The binder covered a patch of bacterial aspartate 1-decarboxylase made up of a short helix, rich in small nonpolar side chains, and the loops and strand residues around it. It was a 90-residue minibinder that met this surface with a four-stranded sheet. All structures and binding changes described here came from computation, not from laboratory measurement.

Target sequence: MLRSVLYSKCHRATVTAADLNYEGSLSLDPVLMAACGWAPHEHIHVVNINNGHRFETYLIEAPTSGTGTVQINGAAARLCQVGDLVIILSYCQLETHLINTWAPNIVCVNVQNQVITSPSHPKEPIRA

Starting binder sequence: SKKERKFPIRVAVFPKGDKYRVVAVVFKKDGSVVVLEILVKVLKEKLEDGSYEVEVLEAKVLGVLRNPELYTEELLEEALDVVEEKLEQQ

Structure prediction before any mutation:
């Protein structure tokens, strides 16, 4: 039996651009994709800390690496302003017998969206 | 495949025609984060262990947080091992 669990998240990334007239997607710095273990076209969720909006989209890589690009494309651009803090996250399917040993990948960034030192996986899952 | 790496490394691989653009994020013990961008071509012949050998066409450091420009051949070698493993999964 498969369970849906957090795979990875990029915590408190800053939105660098919003383009209403582009195909719906999130353009992400390839450096952030690498750090988070994400591939092109991967399904992700976005939570906007500044306004509480939430939406889903898919990733495309930004054309230049190392720029800190977090660009919201398409209709979702109405849900963000440049400078907003967002959480970008994805889920995976995990066999039930692996649940208690699973640790998602948590990536923190600075205000320039550069990867900073953080645990790759939490040491202990949070339990109620 | 390598048994142990000196640094945690995360890699994304982006196909570009017959080549791959690779981004590697290396987490060093002193808290530095080194980012490499590598352009590779997969050599057609599989190695004996089922992996593919890659030819490095270009490699560069994109950035370092805390301790700038700590490129070494060791970092490249470690990153390439991860790249080869990841390409095998494709």
């Amino acid at each position: 039996m498969l369970r849906s669990v957090l795979y990875s998240k990029c915590h408190r990334a800053t939105v660098t651009a919003a383009d209403l007239n582009y195909e719906g997607s999130l353009s992400l710095d390839p450096v952030l994709m690498a750090a988070c273990g994400w591939a092109p076209h991967e399904h992700i969720h976005v939570v906007n800390i500044n306004n509480g909006h939430r939406f889903e989209t898919y990733l495309i890589e930004a054309p230049t690496s190392g720029t800190g690009t977090v660009q919201i494309n398409g209709a979702a651009a109405r849900l963000c302003q440049v400078g907003d803090l967002v959480i970008i996250l994805s889920y995976c399917q995990l066999e039930t017998h692996l649940i208690n040993t699973w640790a998602p990948n948590i990536v923190c960034v600075n205000v320039q969206n550069q990867v900073i030192t953080s645990p790759s996986h939490p040491k202990e899952p949070i339990r109620a | 495949s390598k048994k142990e790496r000196k640094f945690p490394i995360r890699v994304a691989v982006f196909p570009k025609g017959d080549k791959y653009r690779v981004v590697a994020v290396v987490f060093k013990k002193d808290g530095s984060v080194v980012v490499l961008e590598i352009l590779v071509k997969v050599l057609k012949e599989k190695l004996e262990d089922g992996s593919y050998e890659v030819e490095v066409l270009e490699a560069k450091v994109l950035g370092v947080l805390r301790n700038p420009e700590l490129y070494t051949e060791e970092l490249l070698e470690e990153a390439l091992d991860v790249v080869e493993e990841k390409l095998e999964q494709q």

At the start, binder residues R10, A12, F14, V23, V25 and V35 lay against the target helix, which includes P30, V31, A34 and A35. Binder K16, R21, E37 and L62 met the target stretch from E61 to S65, while F27, G31, V33 and L65 met the target loop from V115 to T117. Each variant was compared with the baseline, the best design up to that point.

The first variant replaced R with L at position 10 and E with D at position 37. Its predicted grip on the target loosened greatly, and it could not be placed with confidence. In the baseline, R10 on the first strand rested on target A35, and E37 on the third hydrogen-bonded to target S65. Leucine has no polar tip and aspartate has a shorter reach, so either could have been responsible.

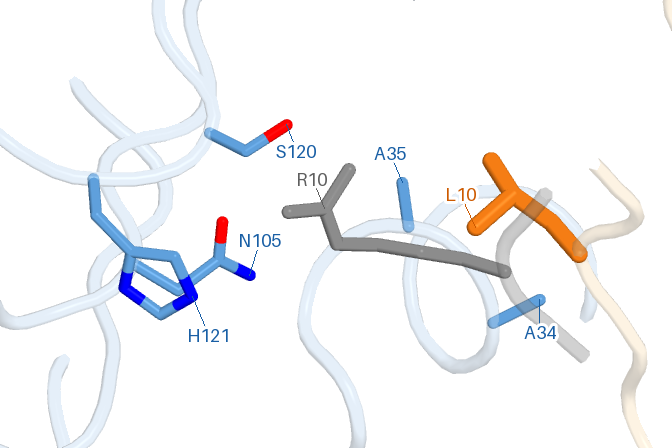
R to L at position 10, laid onto the earlier design's pose near target A34, A35 and N105, with the old side chain gray, the new one orange and target residues blue. Throughout, dashed lines are the polar contacts of just the one model drawn; some don't hold up in repeat predictions, and the text doesn't count them.

Next came F to M at position 27 and G to Q at position 63. The predicted effect was a tighter hold. M27, on the second strand, kept the packing on target V115. On the fourth strand, where glycine had made no lasting contact, Q63 lay against target Q114 and hydrogen-bonded to the V115 backbone. Binder R21 also gained a bond to the backbone of target A62. The added polar contacts plausibly helped, and both replacements entered the baseline.

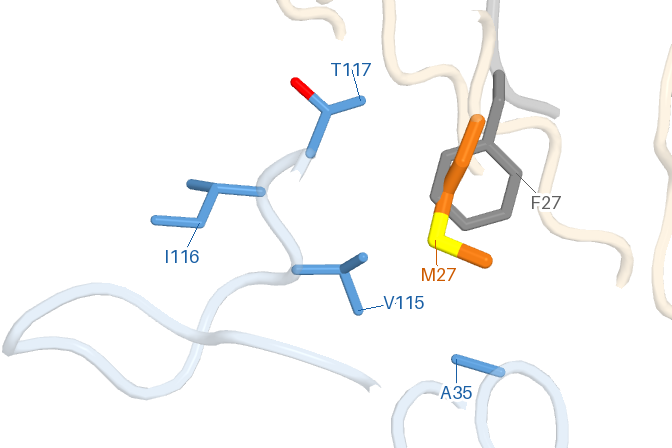
F to M at position 27, beside target A35, V115, I116 and T117.

The binder bearing K to Q at position 28 and V to I at position 33 was predicted to engage the target less tightly than the baseline did. Q28 gave up a faint contact with target T117. I33, on the third strand, still met target V115 and I116, but binder M27 shifted from V115 to target S118. The extra methyl group may have crowded its neighbor.

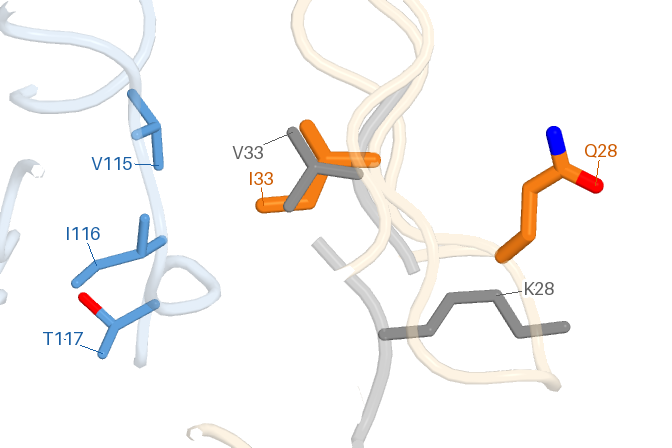
V to I at position 33 and K to Q at position 28, near target V115, I116 and T117.

With F to Q at position 14 and L to F at position 62, the modelled grip loosened sharply, and no reliable pose emerged. The F14 ring on the first strand had lain against target P30, M33, P40 and E61, while L62 on the fourth touched target S65. A polar amide would be a poor substitute for a ring in such largely nonpolar surroundings.

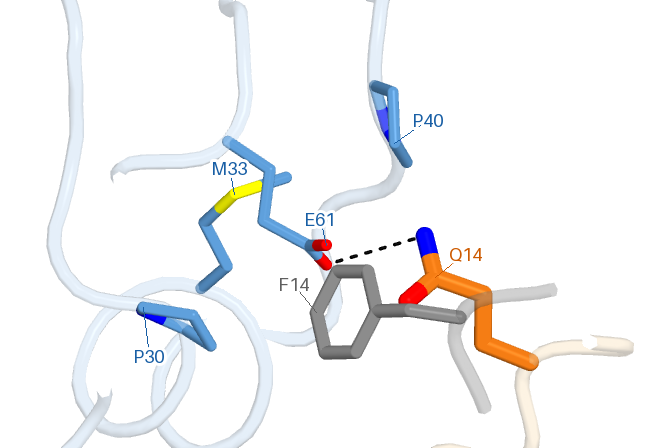
F to Q at position 14, among target P30, M33, P40 and E61.

Another variant at these positions carried F to L at 14 and L to S at 62. Its computed hold was far looser, again without a dependable pose. Leucine preserved the nonpolar character of F14 but not its broad, flat face, and serine offered target S65 less to pack against. Hydrophobicity alone may not have sufficed at position 14, although the two effects could not be separated.

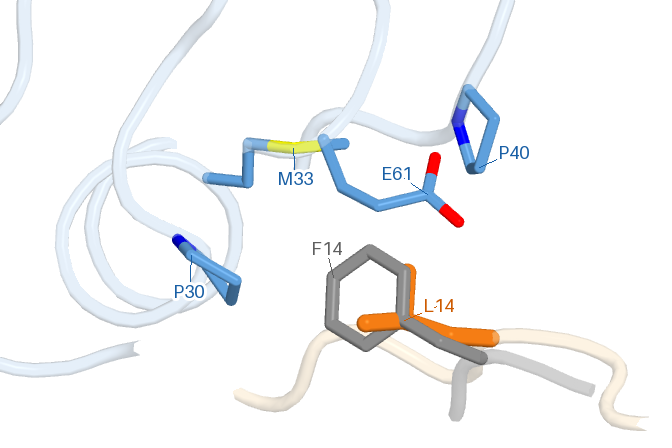
F to L at position 14, with target P30, M33, P40 and E61.

A binder with E to D at position 4 and L to M at position 75 was expected to bind less tightly than the baseline. Neither the loop residue nor the helix residue had a steady target contact, before or after. Elsewhere, binder M27 and Q63 lost their contacts with target V115, while binder G31 gained a bond to target T117 and binder L65 met target Q114. Any influence was apparently indirect.

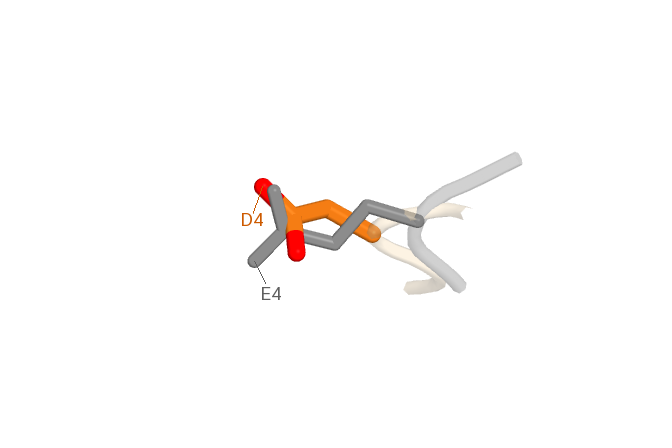
E to D at position 4, with no target residue close enough to draw.

Replacing G with A at position 31 and V with A at position 33 greatly loosened the predicted grip and left the pose uncertain. On the third strand, G31 had grazed target T117, and V33 had covered target V115 and I116. Alanine at 33 probably left too little nonpolar surface, while at 31 it may have restricted a backbone shape that glycine allowed.

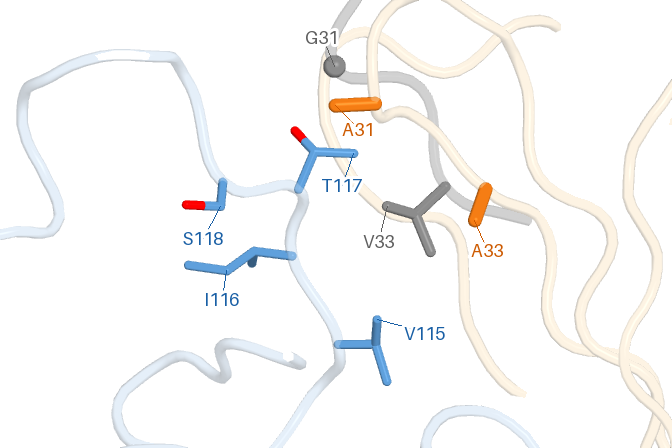
V to A at position 33 and G to A at position 31, laid onto the earlier design's pose beside target V115 to S118.

The next replacements were I to V at position 9 and M to K at position 27, and the modelled hold was much looser. Position 9, in a loop, stayed clear of the target. K27 only brushed target V115, where methionine had packed, and binder Q63 lost its bond to that residue's backbone. Binder L65 newly touched target Q114. A charged amine was probably ill suited to lie against valine.

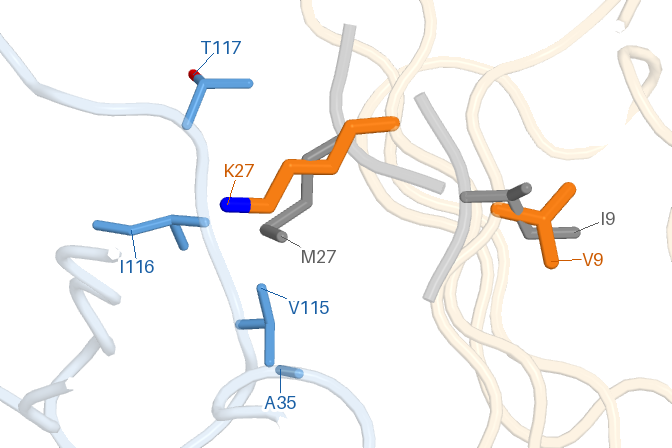
M to K at position 27 and I to V at position 9, with target A35, V115, I116 and T117.

The binder carrying K to R at position 28 and L to F at position 62 engaged the target less tightly in the prediction. R28 lost the light touch on target T117, while F62 spread from target S65 onto V31 and G66. Broader contact therefore did not guarantee a gain. Since F62 was compatible with a pose here, the earlier loss of the pose with Q14 and F62 more likely arose at position 14.

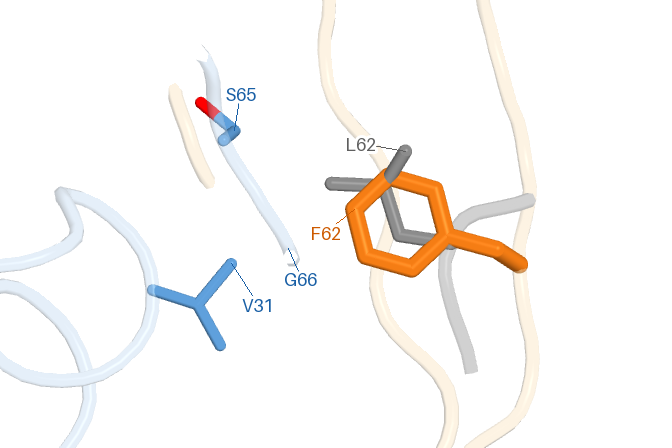
L to F at position 62, against target V31, S65 and G66.

For R to Q at position 10 with R to L at position 21, the computed grip loosened. R10 had packed on target A35 and bonded to its backbone, whereas Q10 merely skimmed target A34, A35 and N105. On the second strand, R21 had touched target P30 and bonded to the backbone of A62 and P63, whereas L21 only grazed target S65. Arginine's long reach and hydrogen-bond donors suit exposed backbone carbonyls, and neither substitute offered both.

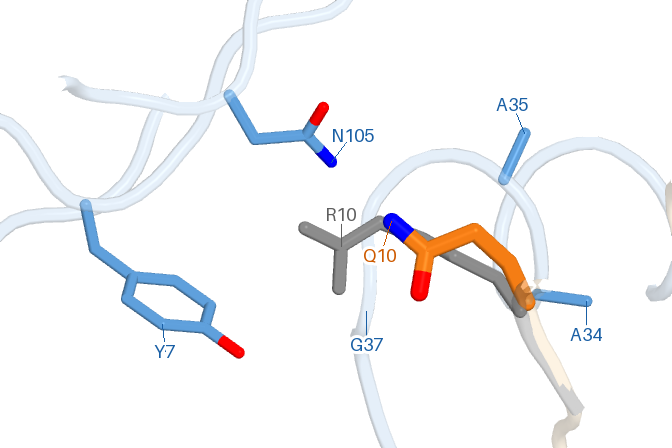
R to Q at position 10, near target A34, A35 and N105.

The following variant had R to G at position 66 and T to I at position 72. Its predicted hold was tighter. Position 66 lay in a loop and position 72 in the binder's helix, and neither made steady contact with the target in either design. The contacts did not explain the gain, though an effect on the binder's own fold was possible. Both replacements were carried forward.

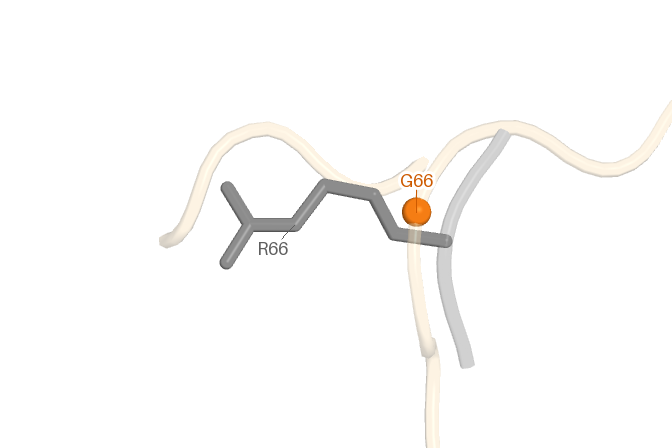
R to G at position 66, with no target residue within drawing range.

With R to F at position 10 and K to R at position 16, the binder was modelled as engaging less tightly than this baseline. F10 still packed on target A35 and N105 but could not make arginine's hydrogen bonds to them. Farther along the first strand, R16 lightly touched target E61, A62 and P63, where lysine by then had no steady contact. Packing alone seemed insufficient at position 10.

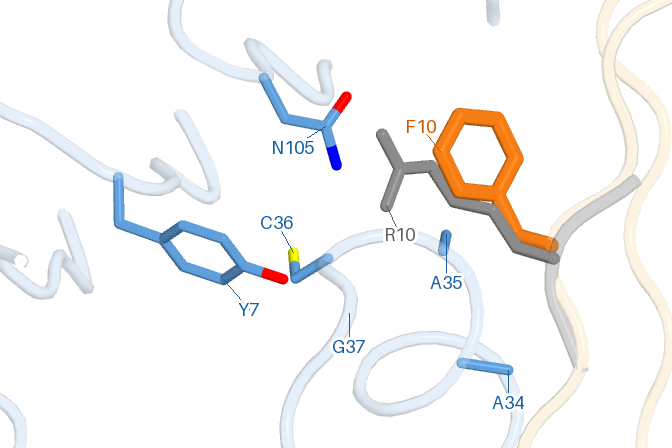
R to F at position 10, beside target A34, A35 and N105.

After A to W at position 12 and G to Y at position 31, the predicted grip loosened greatly. W12, on the first strand, extended from target A34 to G37 and W38, bonding to the W38 backbone, and Y31 lay on target S118. Binder R21 gained a salt bridge with target E61 but lost its bond to A62, and binder R10 stopped packing on target N105. Despite the new contacts, the large rings may have kept the sheet from seating closely.

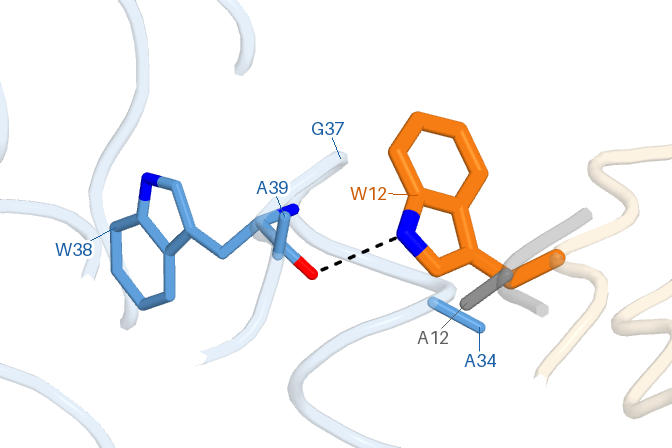
A to W at position 12, with target A34, G37 and W38.

R to F at position 21 was then combined with M to V at position 27, and the computed hold was looser. F21 made no lasting contact, forfeiting the backbone bonds to target A62 and P63. The shorter V27 hardly reached target V115 and T117, whereas methionine had spanned A35 and V115. Both replacements removed interactions, so either might have contributed.

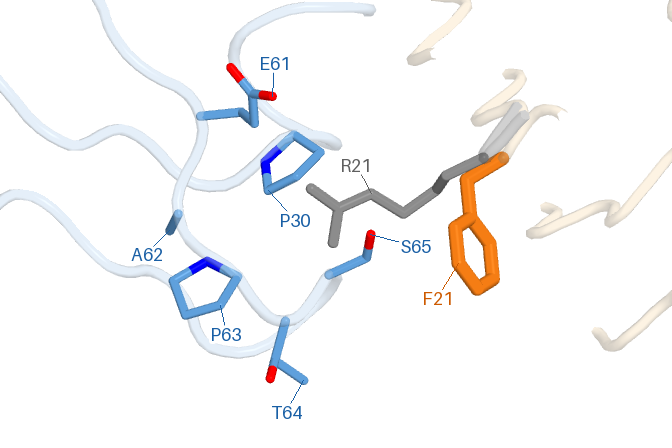
R to F at position 21, near target A62, P63 and S65.

The binder bearing V to Y at position 23 and E to N at position 37 was predicted to bind less tightly. On the second strand, V23 had fitted against target P30, V31 and A34. Y23 left A34 and hydrogen-bonded to target S65, which N37 now scarcely touched. Binder R21 lost its backbone bonds and binder L62 lost its packing on S65, suggesting that the ring had disturbed its neighbors.

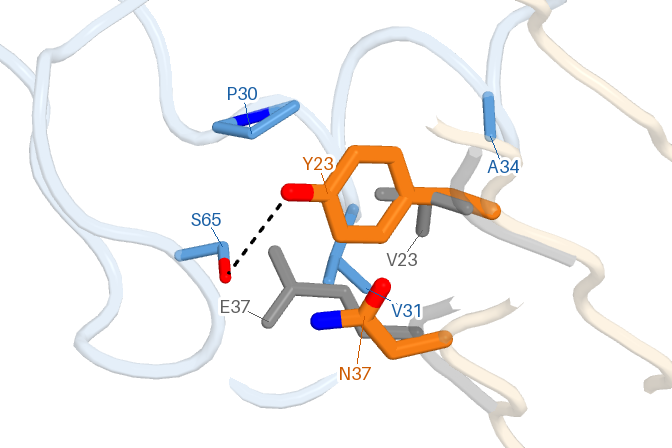
V to Y at position 23 and E to N at position 37, with target P30, V31, A34 and S65.

With V to L at position 13 and L to M at position 75, the modelled grip tightened. Neither the first-strand residue nor the helix residue had steady target contact, and binder L65 even lost its packing on target I116, so the contacts offered no explanation. M75 had earlier accompanied a predicted loss, so its effect may have depended on context, or L13 may have supplied the gain. Both joined the baseline.

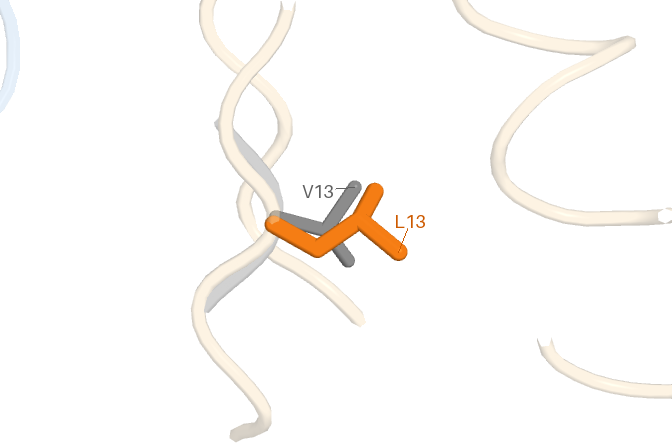
V to L at position 13, with no target residue near enough to show.

Returning M to F at position 27, together with K to D at loop position 29, left the predicted hold neither tighter nor looser. F27 packed only on target V115, where methionine had also met A35 and T117, and binder D29 made no steady contact. Binder K28 and Q63 lost hydrogen bonds to the target, perhaps offset by binder L62 meeting target G66 and binder L65 meeting target Q114. Position 27 seemed to accept either large nonpolar residue, and the baseline was kept.

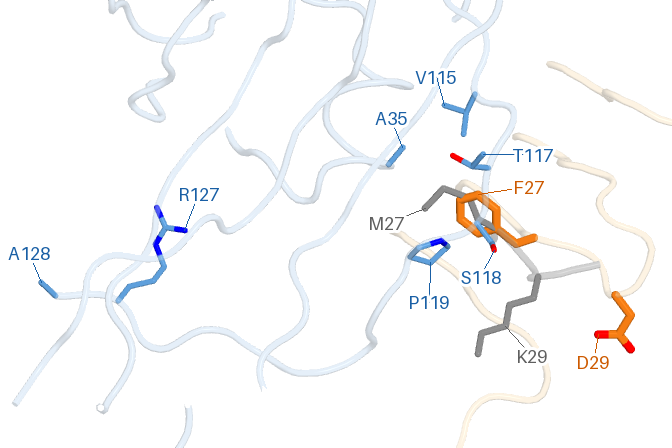
M to F at position 27 and K to D at position 29, near target A35, V115 and T117.

A binder with F to N at position 14 and V to L at position 33 was expected to engage far less tightly. N14 hydrogen-bonded to target E61 but abandoned P30, M33 and P40. L33 kept target V115 and lost I116, while binder M27 and K28 lost contacts with target T117. The new hydrogen bond apparently could not make up for so much lost nonpolar packing.

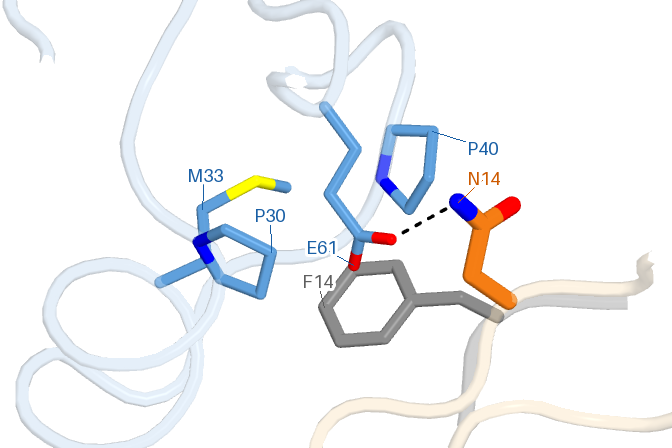
F to N at position 14, among target P30, M33, P40 and E61.

The variant with V to F at position 23 and Q to E at position 63 had a looser computed grip. F23 touched target P30 and S65 but left V31 and A34, and, as with tyrosine there, binder R21 lost its backbone bonds. E63 gave up the bond to target V115 and brought a negative charge close to target D29. Crowding and charge repulsion were both plausible causes.

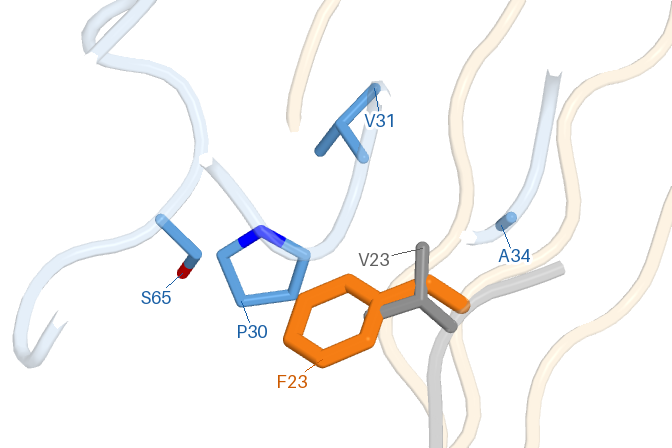
V to F at position 23, beside target P30, V31, A34 and S65.

The best design overall carried V to L at position 13, F to M at 27, G to Q at 63, R to G at 66, T to I at 72 and L to M at 75. It was predicted to bind far more tightly than the starting design, with a confidently modelled interface.

Final binder sequence: SKKERKFPIRVALFPKGDKYRVVAVVMKKDGSVVVLEILVKVLKEKLEDGSYEVEVLEAKVLQVLGNPELYIEEMLEEALDVVEEKLEQQ

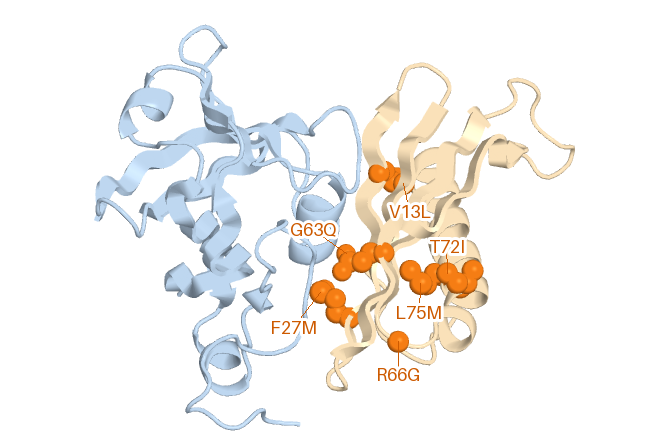
The whole final complex, with the target pale blue, the binder pale orange and the side chains that differ from the start as orange spheres.

Because replacements always came in pairs, the preferences of single positions remained inferences. The predictions favored a binder with a broad aromatic ring at position 14, against target P30, M33 and P40, and compact nonpolar residues, A12 and V23, on the target helix. At the target loop from V115 to T117, they favored methionine or phenylalanine at binder position 27, glycine at 31 and valine at 33.

Around this nonpolar center, the predictions favored long polar side chains on the binder: R10 for target A35 and N105, R21 for the backbone of target A62 and P63, E37 for target S65, and Q63 for the backbone of target V115. They disfavored large rings at binder positions 12, 23 and 31, smaller or polar residues at 14, lysine at 27, an acid at 63, and the loss of either arginine. Positions away from the interface also mattered to predicted binding, in ways the contacts did not reveal.